# Side-chain replacements in a nanobody directed at a Clostridium kluyveri protein

The target was a protein annotated as ribose-5-phosphate isomerase from Clostridium kluyveri, possibly a single domain of it. Its binding site was largely helical, with hydrophobic side chains set among lysines and glutamates. All structures and outcomes described here were computed, and no affinity measurement supports them.

Target sequence: MKRYFTDKEKVYCKIIDILCEYKGLHKQDLLQILKDRSCKHLYFLLIKKYKCCDLELIQKDFPLLNKNNIKNNIKKAEEKLLLNKHIREMYFEAEEILNKAK

Starting nanobody: QVQLVESGGGLVQAGGSLRLSCAASERLDNIYVMGWFRQAPGKEREFVAAISLSNGSTDYADSVKGRFTISRDNNKNTISLQMNSLKPEDTAVYYCAAIEDLSSFGPPGPLFHWGQGTQVTVSS

Residues are numbered sequentially along each chain, not by an antibody scheme. Initially, the nanobody's CDR1, CDR2, CDR3 and framework converged on the target's Leu81, Leu82, Leu83 and Phe92, while CDR3 also reached toward the target's Cys53. Each round altered the working design, the best nanobody up to that point.

## Round 1: Tyr105 and Thr108

Tyrosine in place of Phe105 and threonine in place of Pro108, both in CDR3, were predicted to stabilize the complex greatly. Phe105 had rested on the target's Cys53, Lys67 and Ile70, whereas tyrosine found no steady partner, and Thr108 only grazed the target's Lys51. The benefit may have come from loop rearrangement: the nanobody's Leu102 now met target Lys71 and Ile74, and its Asp101 escaped the like charge of target Glu78. This became the working design.

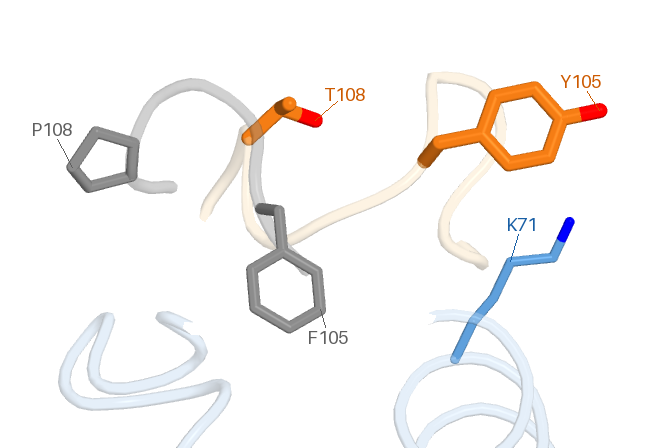
Replacements at 105 and 108 with target Lys71, showing old side chains in gray, new ones in orange and target residues in blue. Here and below, any dashes link polar atoms that lie close in one sampled model; the text follows the consensus of the predictions, so the two can differ.

## Round 2: Ile52 and Tyr102

Isoleucine in place of Ser52 (CDR2), with tyrosine in place of Leu102 (CDR3), was predicted to destabilize the complex severely. No reliable binding arrangement emerged. Ser52 had skimmed the target's Leu83, and Leu102 had lain against its Lys48, Lys71 and Ile74; either larger side chain may have been too bulky.

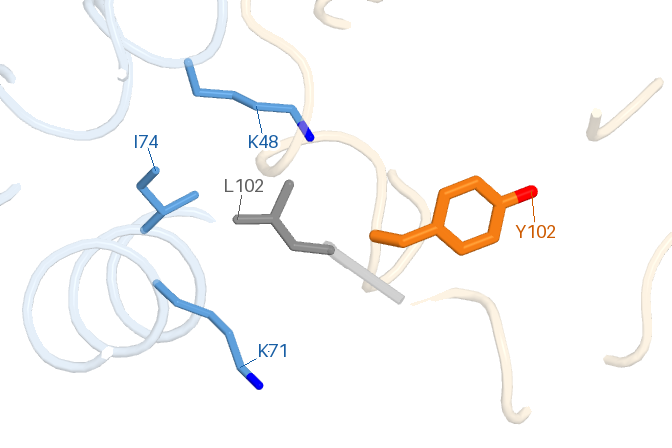
Tyrosine in place of Leu102, with target Lys48, Lys71 and Ile74.

## Round 3: Ser32, Phe33 and Gly107

With serine in place of Tyr32 and phenylalanine in place of Val33 in CDR1, plus glycine in place of Pro107 in CDR3, the complex was predicted to be far less stable. Its geometry became uncertain. Serine probably could not cover the target's Lys75, Glu78 and Glu79 as tyrosine had, while phenylalanine may have crowded target Glu79 and Leu82. Glycine could also have loosened the loop beside target Cys53.

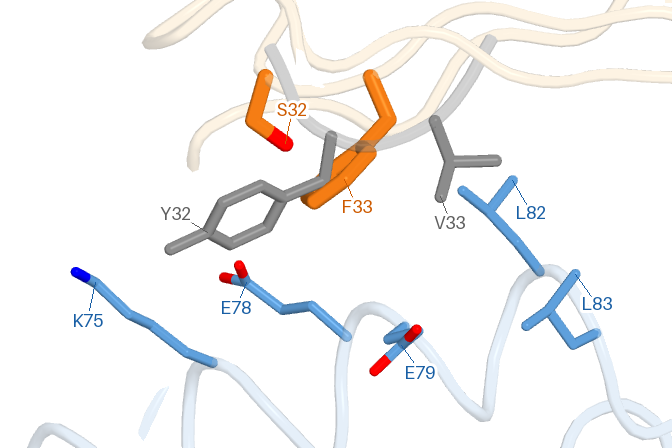
Replacements at 32 and 33, with target Lys75, Glu78, Glu79, Leu82 and Leu83.

## Round 4: Tyr50 and Ala59

In CDR2, tyrosine in place of Ala50 and alanine in place of Asp59 brought a large predicted destabilization. The nanobody could not be placed with confidence. Ala50 had sat against the target's Leu82, perhaps leaving no room for a ring, and alanine could not reproduce Asp59's salt bridge to target Arg88.

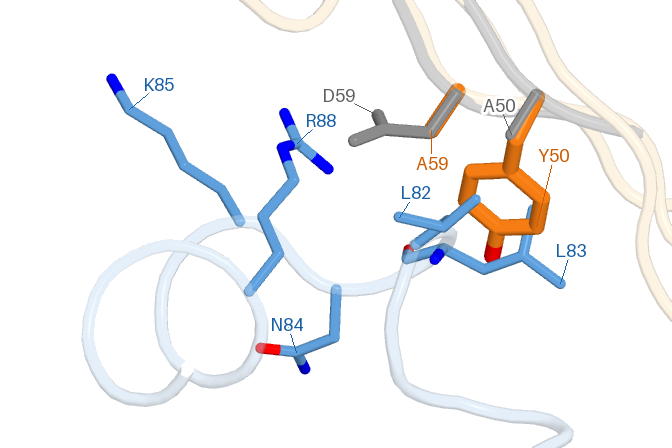
Replacements at 50 and 59, with target Leu82 through Lys85 and Arg88.

## Round 5: Trp50 and Lys99

Tryptophan in place of Ala50 and lysine in place of Ile99 (CDR3) were predicted to destabilize the complex greatly. Again no dependable geometry was found. Tryptophan plausibly overfilled the space beside target Leu82. Ile99 had touched the target's Glu78, Leu81 and Leu82, where burying a charge against two leucines would be costly.

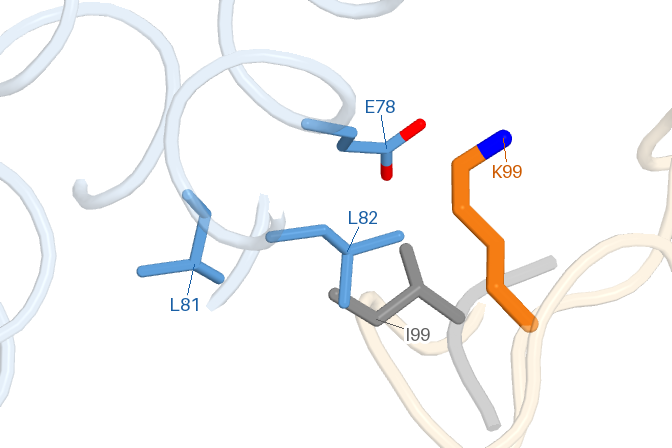
Lysine in place of Ile99, with target Glu78, Leu81 and Leu82.

## Round 6: Glu59, Phe102 and Asp109

Glutamate in place of Asp59, phenylalanine in place of Leu102 and aspartate in place of Gly109 (CDR3) made the predicted complex much less stable. Glu59 preserved the bridge to target Arg88, and Asp109 gained a backbone hydrogen bond to target Lys48. Phe102, however, lost leucine's contacts with target Lys48, Lys71 and Ile74, suggesting that a rigid ring fitted poorly.

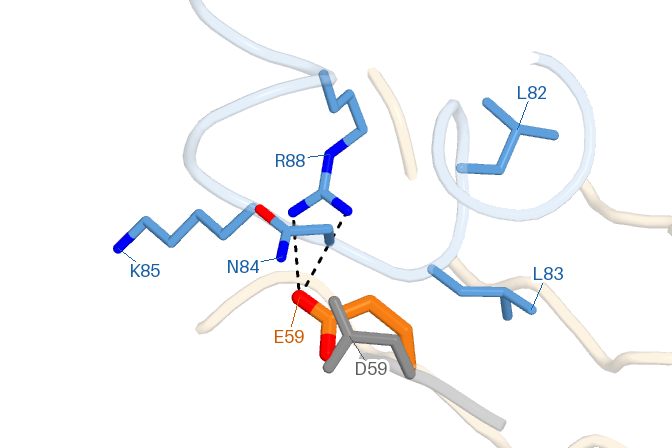
Glutamate in place of Asp59, with target Leu82 through Lys85 and Arg88.

## Round 7: Ala58 and Met99

Alanine in place of Thr58 (CDR2) and methionine in place of Ile99 were predicted to destabilize the complex. Position 58 remained marginal, and methionine reached the same target residues as isoleucine. Several contacts elsewhere lapsed, including that of the nanobody's Phe112 with target Tyr91, so the flexible, unbranched methionine may have supported its neighbors less well.

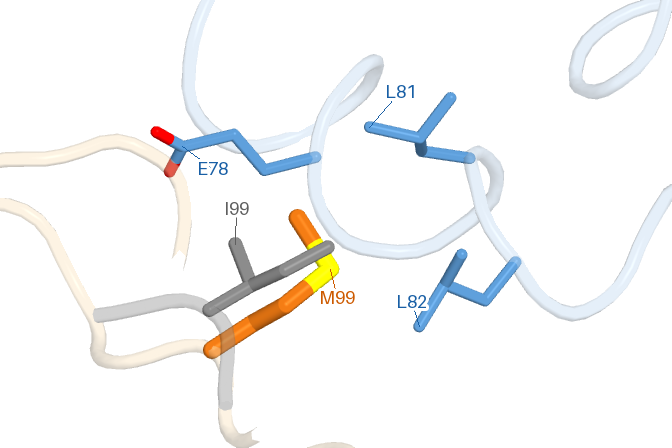
Methionine in place of Ile99, with target Glu78, Leu81 and Leu82.

## Round 8: Lys100, Leu101 and Met102

Within CDR3, lysine in place of Glu100, leucine in place of Asp101 and methionine in place of Leu102 were predicted to stabilize the complex. Where aspartate had lacked a steady partner, leucine lay along the target's Lys75, Glu78 and Glu79, partly taking over from the nanobody's Tyr32. Lys100 remained peripheral, and Met102 gave up leucine's contacts. Both the new packing and the removal of two acids near target Glu78 may have helped. All three replacements were carried forward.

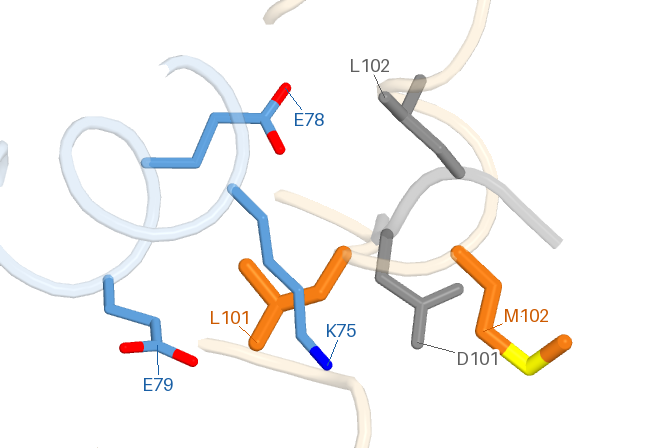
Replacements at 101 and 102, with target Lys75, Glu78 and Glu79.

## Round 9: Leu31, Glu100 and Arg101

Predicted stability fell with leucine in place of Ile31 (CDR1), glutamate in place of Lys100 and arginine in place of Leu101. Position 31 made no steady contact either way. Arginine abandoned leucine's packing without pairing with the target's glutamates, and Glu100 returned a negative charge near target Glu78; either could account for the decline.

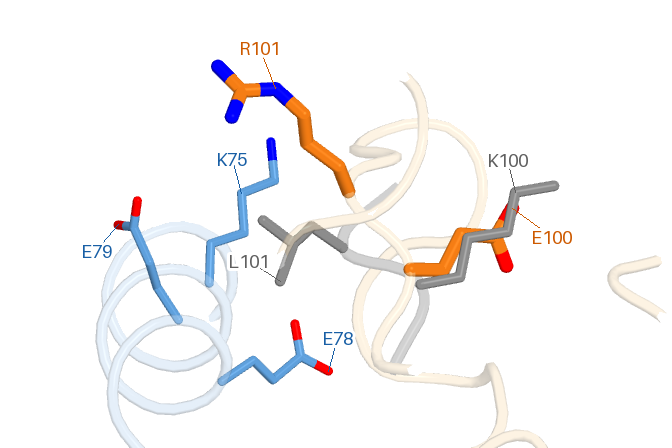
Replacements at 100 and 101, with target Lys75, Glu78 and Glu79.

## Round 10: Val99 and Pro111

Valine in place of Ile99 and proline in place of Leu111 (CDR3) were predicted to destabilize the complex sharply. The shorter valine no longer reached target Leu81. Proline kept the target's Leu81 and Tyr91 and added Lys49, but released Leu45, Lys48 and Glu78. Shrinking both side chains may have left this hydrophobic patch underfilled.

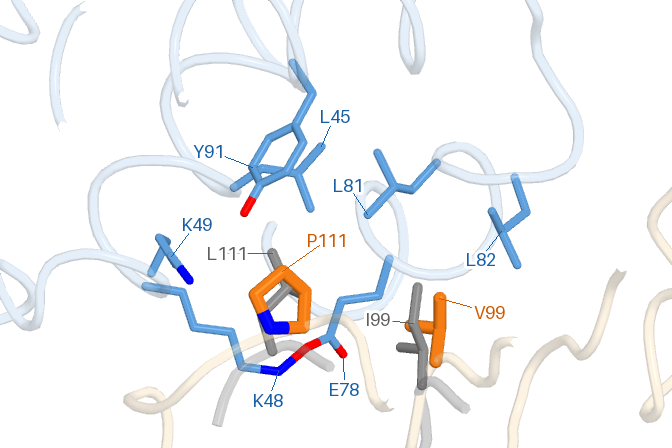
Replacements at 99 and 111, with target residues including Leu81, Leu82 and Tyr91.

## Round 11: Ile50, Tyr51 and Trp112

Isoleucine in place of Ala50, tyrosine in place of Ile51 (CDR2) and tryptophan in place of Phe112 (CDR3) caused a large predicted loss of stability. No convincing complex formed. Ile51 had been peripheral, but Ala50 adjoined target Leu82 and Phe112 nestled among the target's Leu81, Leu82, Tyr91 and Phe92, making overcrowding a plausible cause.

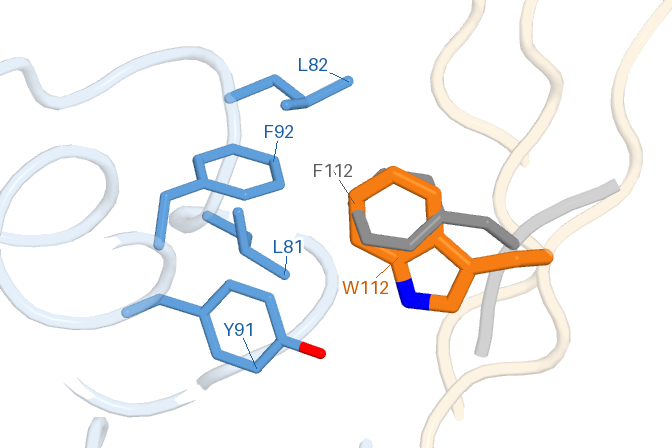
Tryptophan in place of Phe112, with target Leu81, Leu82, Tyr91 and Phe92.

## Round 12: Asp52, Asp107 and Trp112

Aspartate in place of both Ser52 and Pro107, with tryptophan in place of Phe112, was predicted to destabilize the complex heavily. The orientation was again unresolved. Pro107 had no steady contact to lose, so likelier causes were the oversized tryptophan or a charge beside the target's Leu83.

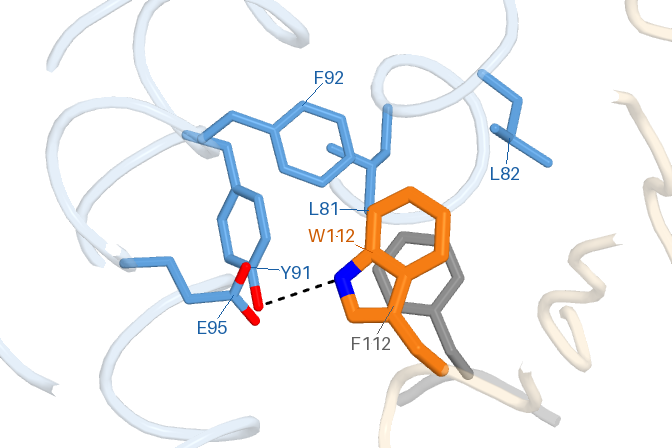
Tryptophan in place of Phe112, with target Leu81, Leu82, Tyr91, Phe92 and Glu95.

## Round 13: Leu33, Lys59 and Thr104

Severe destabilization was predicted for leucine in place of Val33, lysine in place of Asp59 and threonine in place of Ser104 (CDR3). The nanobody found no settled position. Ser104 had made only glancing contacts, but leucine added bulk against target Leu82 and Leu83, and lysine would be expected to repel target Arg88.

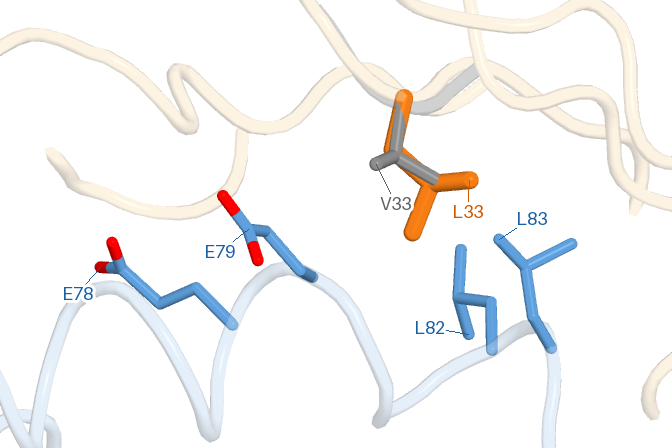
Leucine in place of Val33, with target Glu78, Glu79, Leu82 and Leu83.

## Round 14: Ile33 and Trp59

Isoleucine in place of Val33 and tryptophan in place of Asp59 likewise left the predicted complex far less stable. No trustworthy arrangement was obtained. Both enlarged side chains that had touched target Leu83, and tryptophan forfeited the salt bridge to target Arg88.

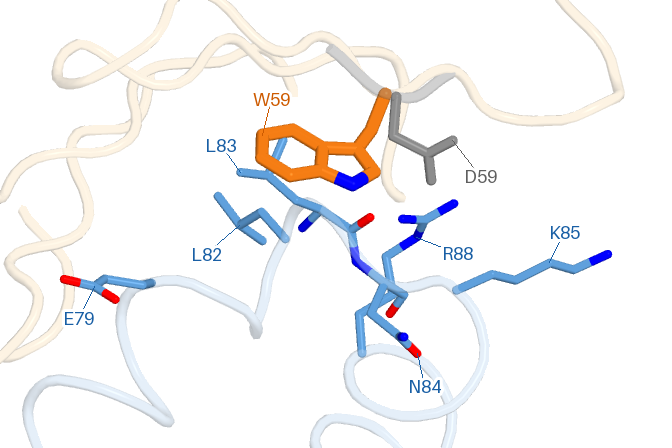
Tryptophan in place of Asp59, with target residues including Leu83 and Arg88.

## Round 15: His51 and Gln104

Histidine in place of Ile51 and glutamine in place of Ser104 left predicted stability essentially unchanged. The old residues had only brushed the target and the new ones made no steady contact, suggesting tolerant positions. The working design was retained.

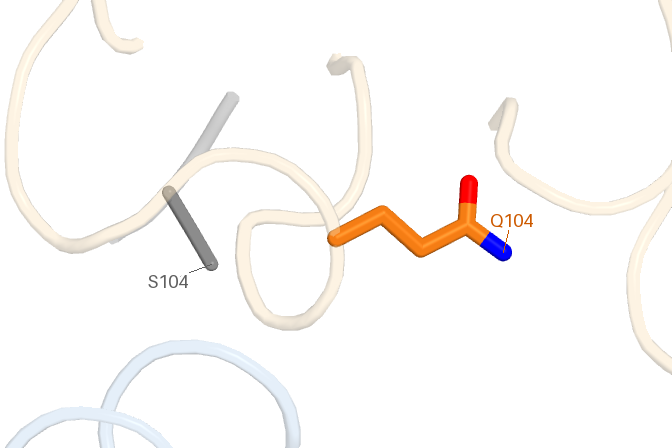
Glutamine in place of Ser104, with no target residue near enough to draw.

## Round 16: Glu100, Glu101 and Phe105

Glutamate in place of both Lys100 and Leu101, with phenylalanine in place of Tyr105, was predicted to destabilize the complex greatly. Tyrosine had by then settled on target Lys71, and phenylalanine spread further, over the target's Cys53, Asp54, Leu55, Lys67 and Ile70 too. Any benefit was apparently outweighed by losing leucine's packing and setting two acids near target Glu78.

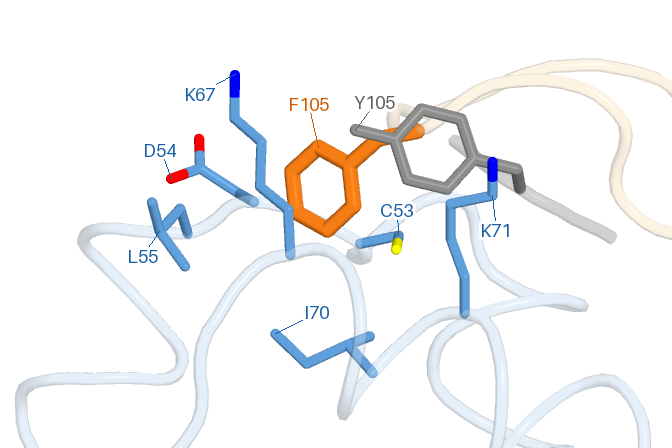
Phenylalanine in place of Tyr105, with target Cys53 through Leu55, Lys67, Ile70 and Lys71.

## Round 17: Asn33, Asp107 and Pro111

Asparagine in place of Val33, aspartate in place of Pro107 and proline in place of Leu111 were predicted to stabilize the complex. Asparagine kept contact with target Leu83 and exchanged packing on target Leu82 for a hydrogen bond to the backbone of target Glu79. Asp107 lightly touched target Lys48. Pro111 made the same contacts as in round 10, but with Ile99 intact, which suggested that valine or the pairing had been the earlier problem. This became the working design.

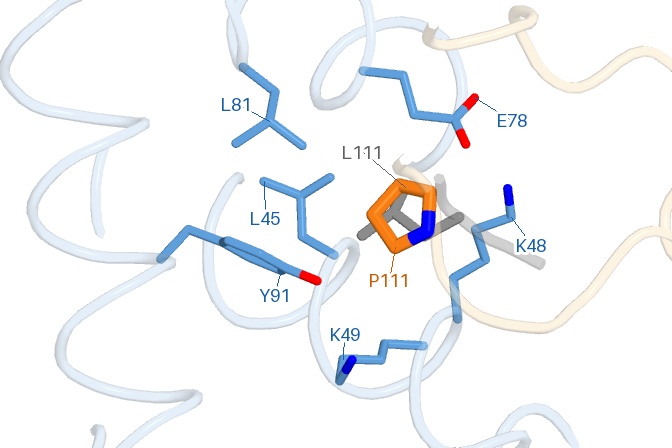
Proline in place of Leu111, with target Leu45, Lys48, Lys49, Glu78, Leu81 and Tyr91.

## Round 18: Val33, Asp108 and Leu111

Valine in place of Asn33, aspartate in place of Thr108 and leucine in place of Pro111 were predicted to leave the complex about as stable as before. Asp108 formed a salt bridge with target Lys51, and Leu111 regained broader packing. These gains perhaps offset the lost hydrogen bonds from the nanobody's Asn33 and Gly109 to the target backbone. The replacements were not adopted.

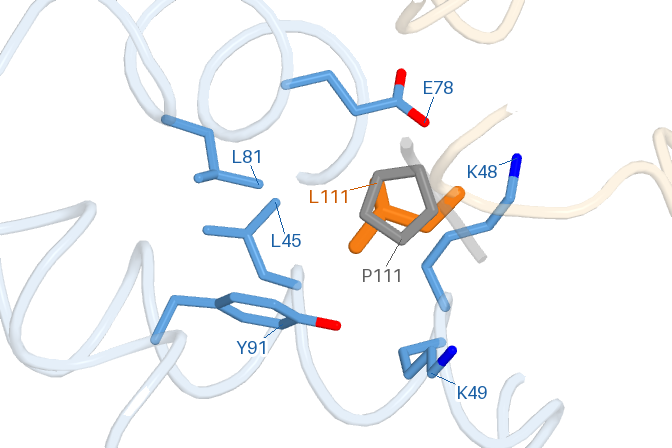
Leucine in place of Pro111, with target Leu45, Lys48, Lys49, Glu78, Leu81 and Tyr91.

## The resulting design

The best design combined the replacements of rounds 1, 8 and 17. Its complex was confidently modelled and predicted to be far more stable than the starting one. Here the nanobody's Met102 reached target Lys71 and Ile74, and its Tyr105 hydrogen-bonded to the backbone of target Cys53.

Final nanobody: QVQLVESGGGLVQAGGSLRLSCAASERLDNIYNMGWFRQAPGKEREFVAAISLSNGSTDYADSVKGRFTISRDNNKNTISLQMNSLKPEDTAVYYCAAIKLMSSYGDTGPPFHWGQGTQVTVSS

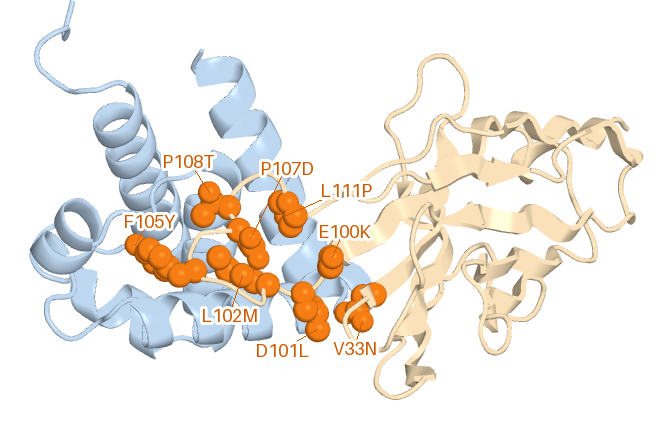
The final complex, with the target in pale blue, the nanobody in pale orange and side chains differing from the start as orange spheres.

## What the target asks of a binder

Because replacements were always made in groups, individual preferences remained inferences. The predictions favored a closely fitted hydrophobic center, with the nanobody's Ile99, Phe112, framework Phe37 and small Ala50 covering the target's Leu81, Leu82, Leu83, Tyr91 and Phe92. Proline or leucine could serve at nanobody position 111, and compact asparagine or valine at 33. Around this center, they favored Asp59 opposite target Arg88, leucine at 101 along target Lys75, Glu78 and Glu79, and a nonaromatic hydrophobic residue at 102.

The predictions argued against bulkier residues at nanobody positions 33, 50 and 112, departures from isoleucine at 99, loss of the acid at 59, and acids at 100 and 101 beside target Glu78.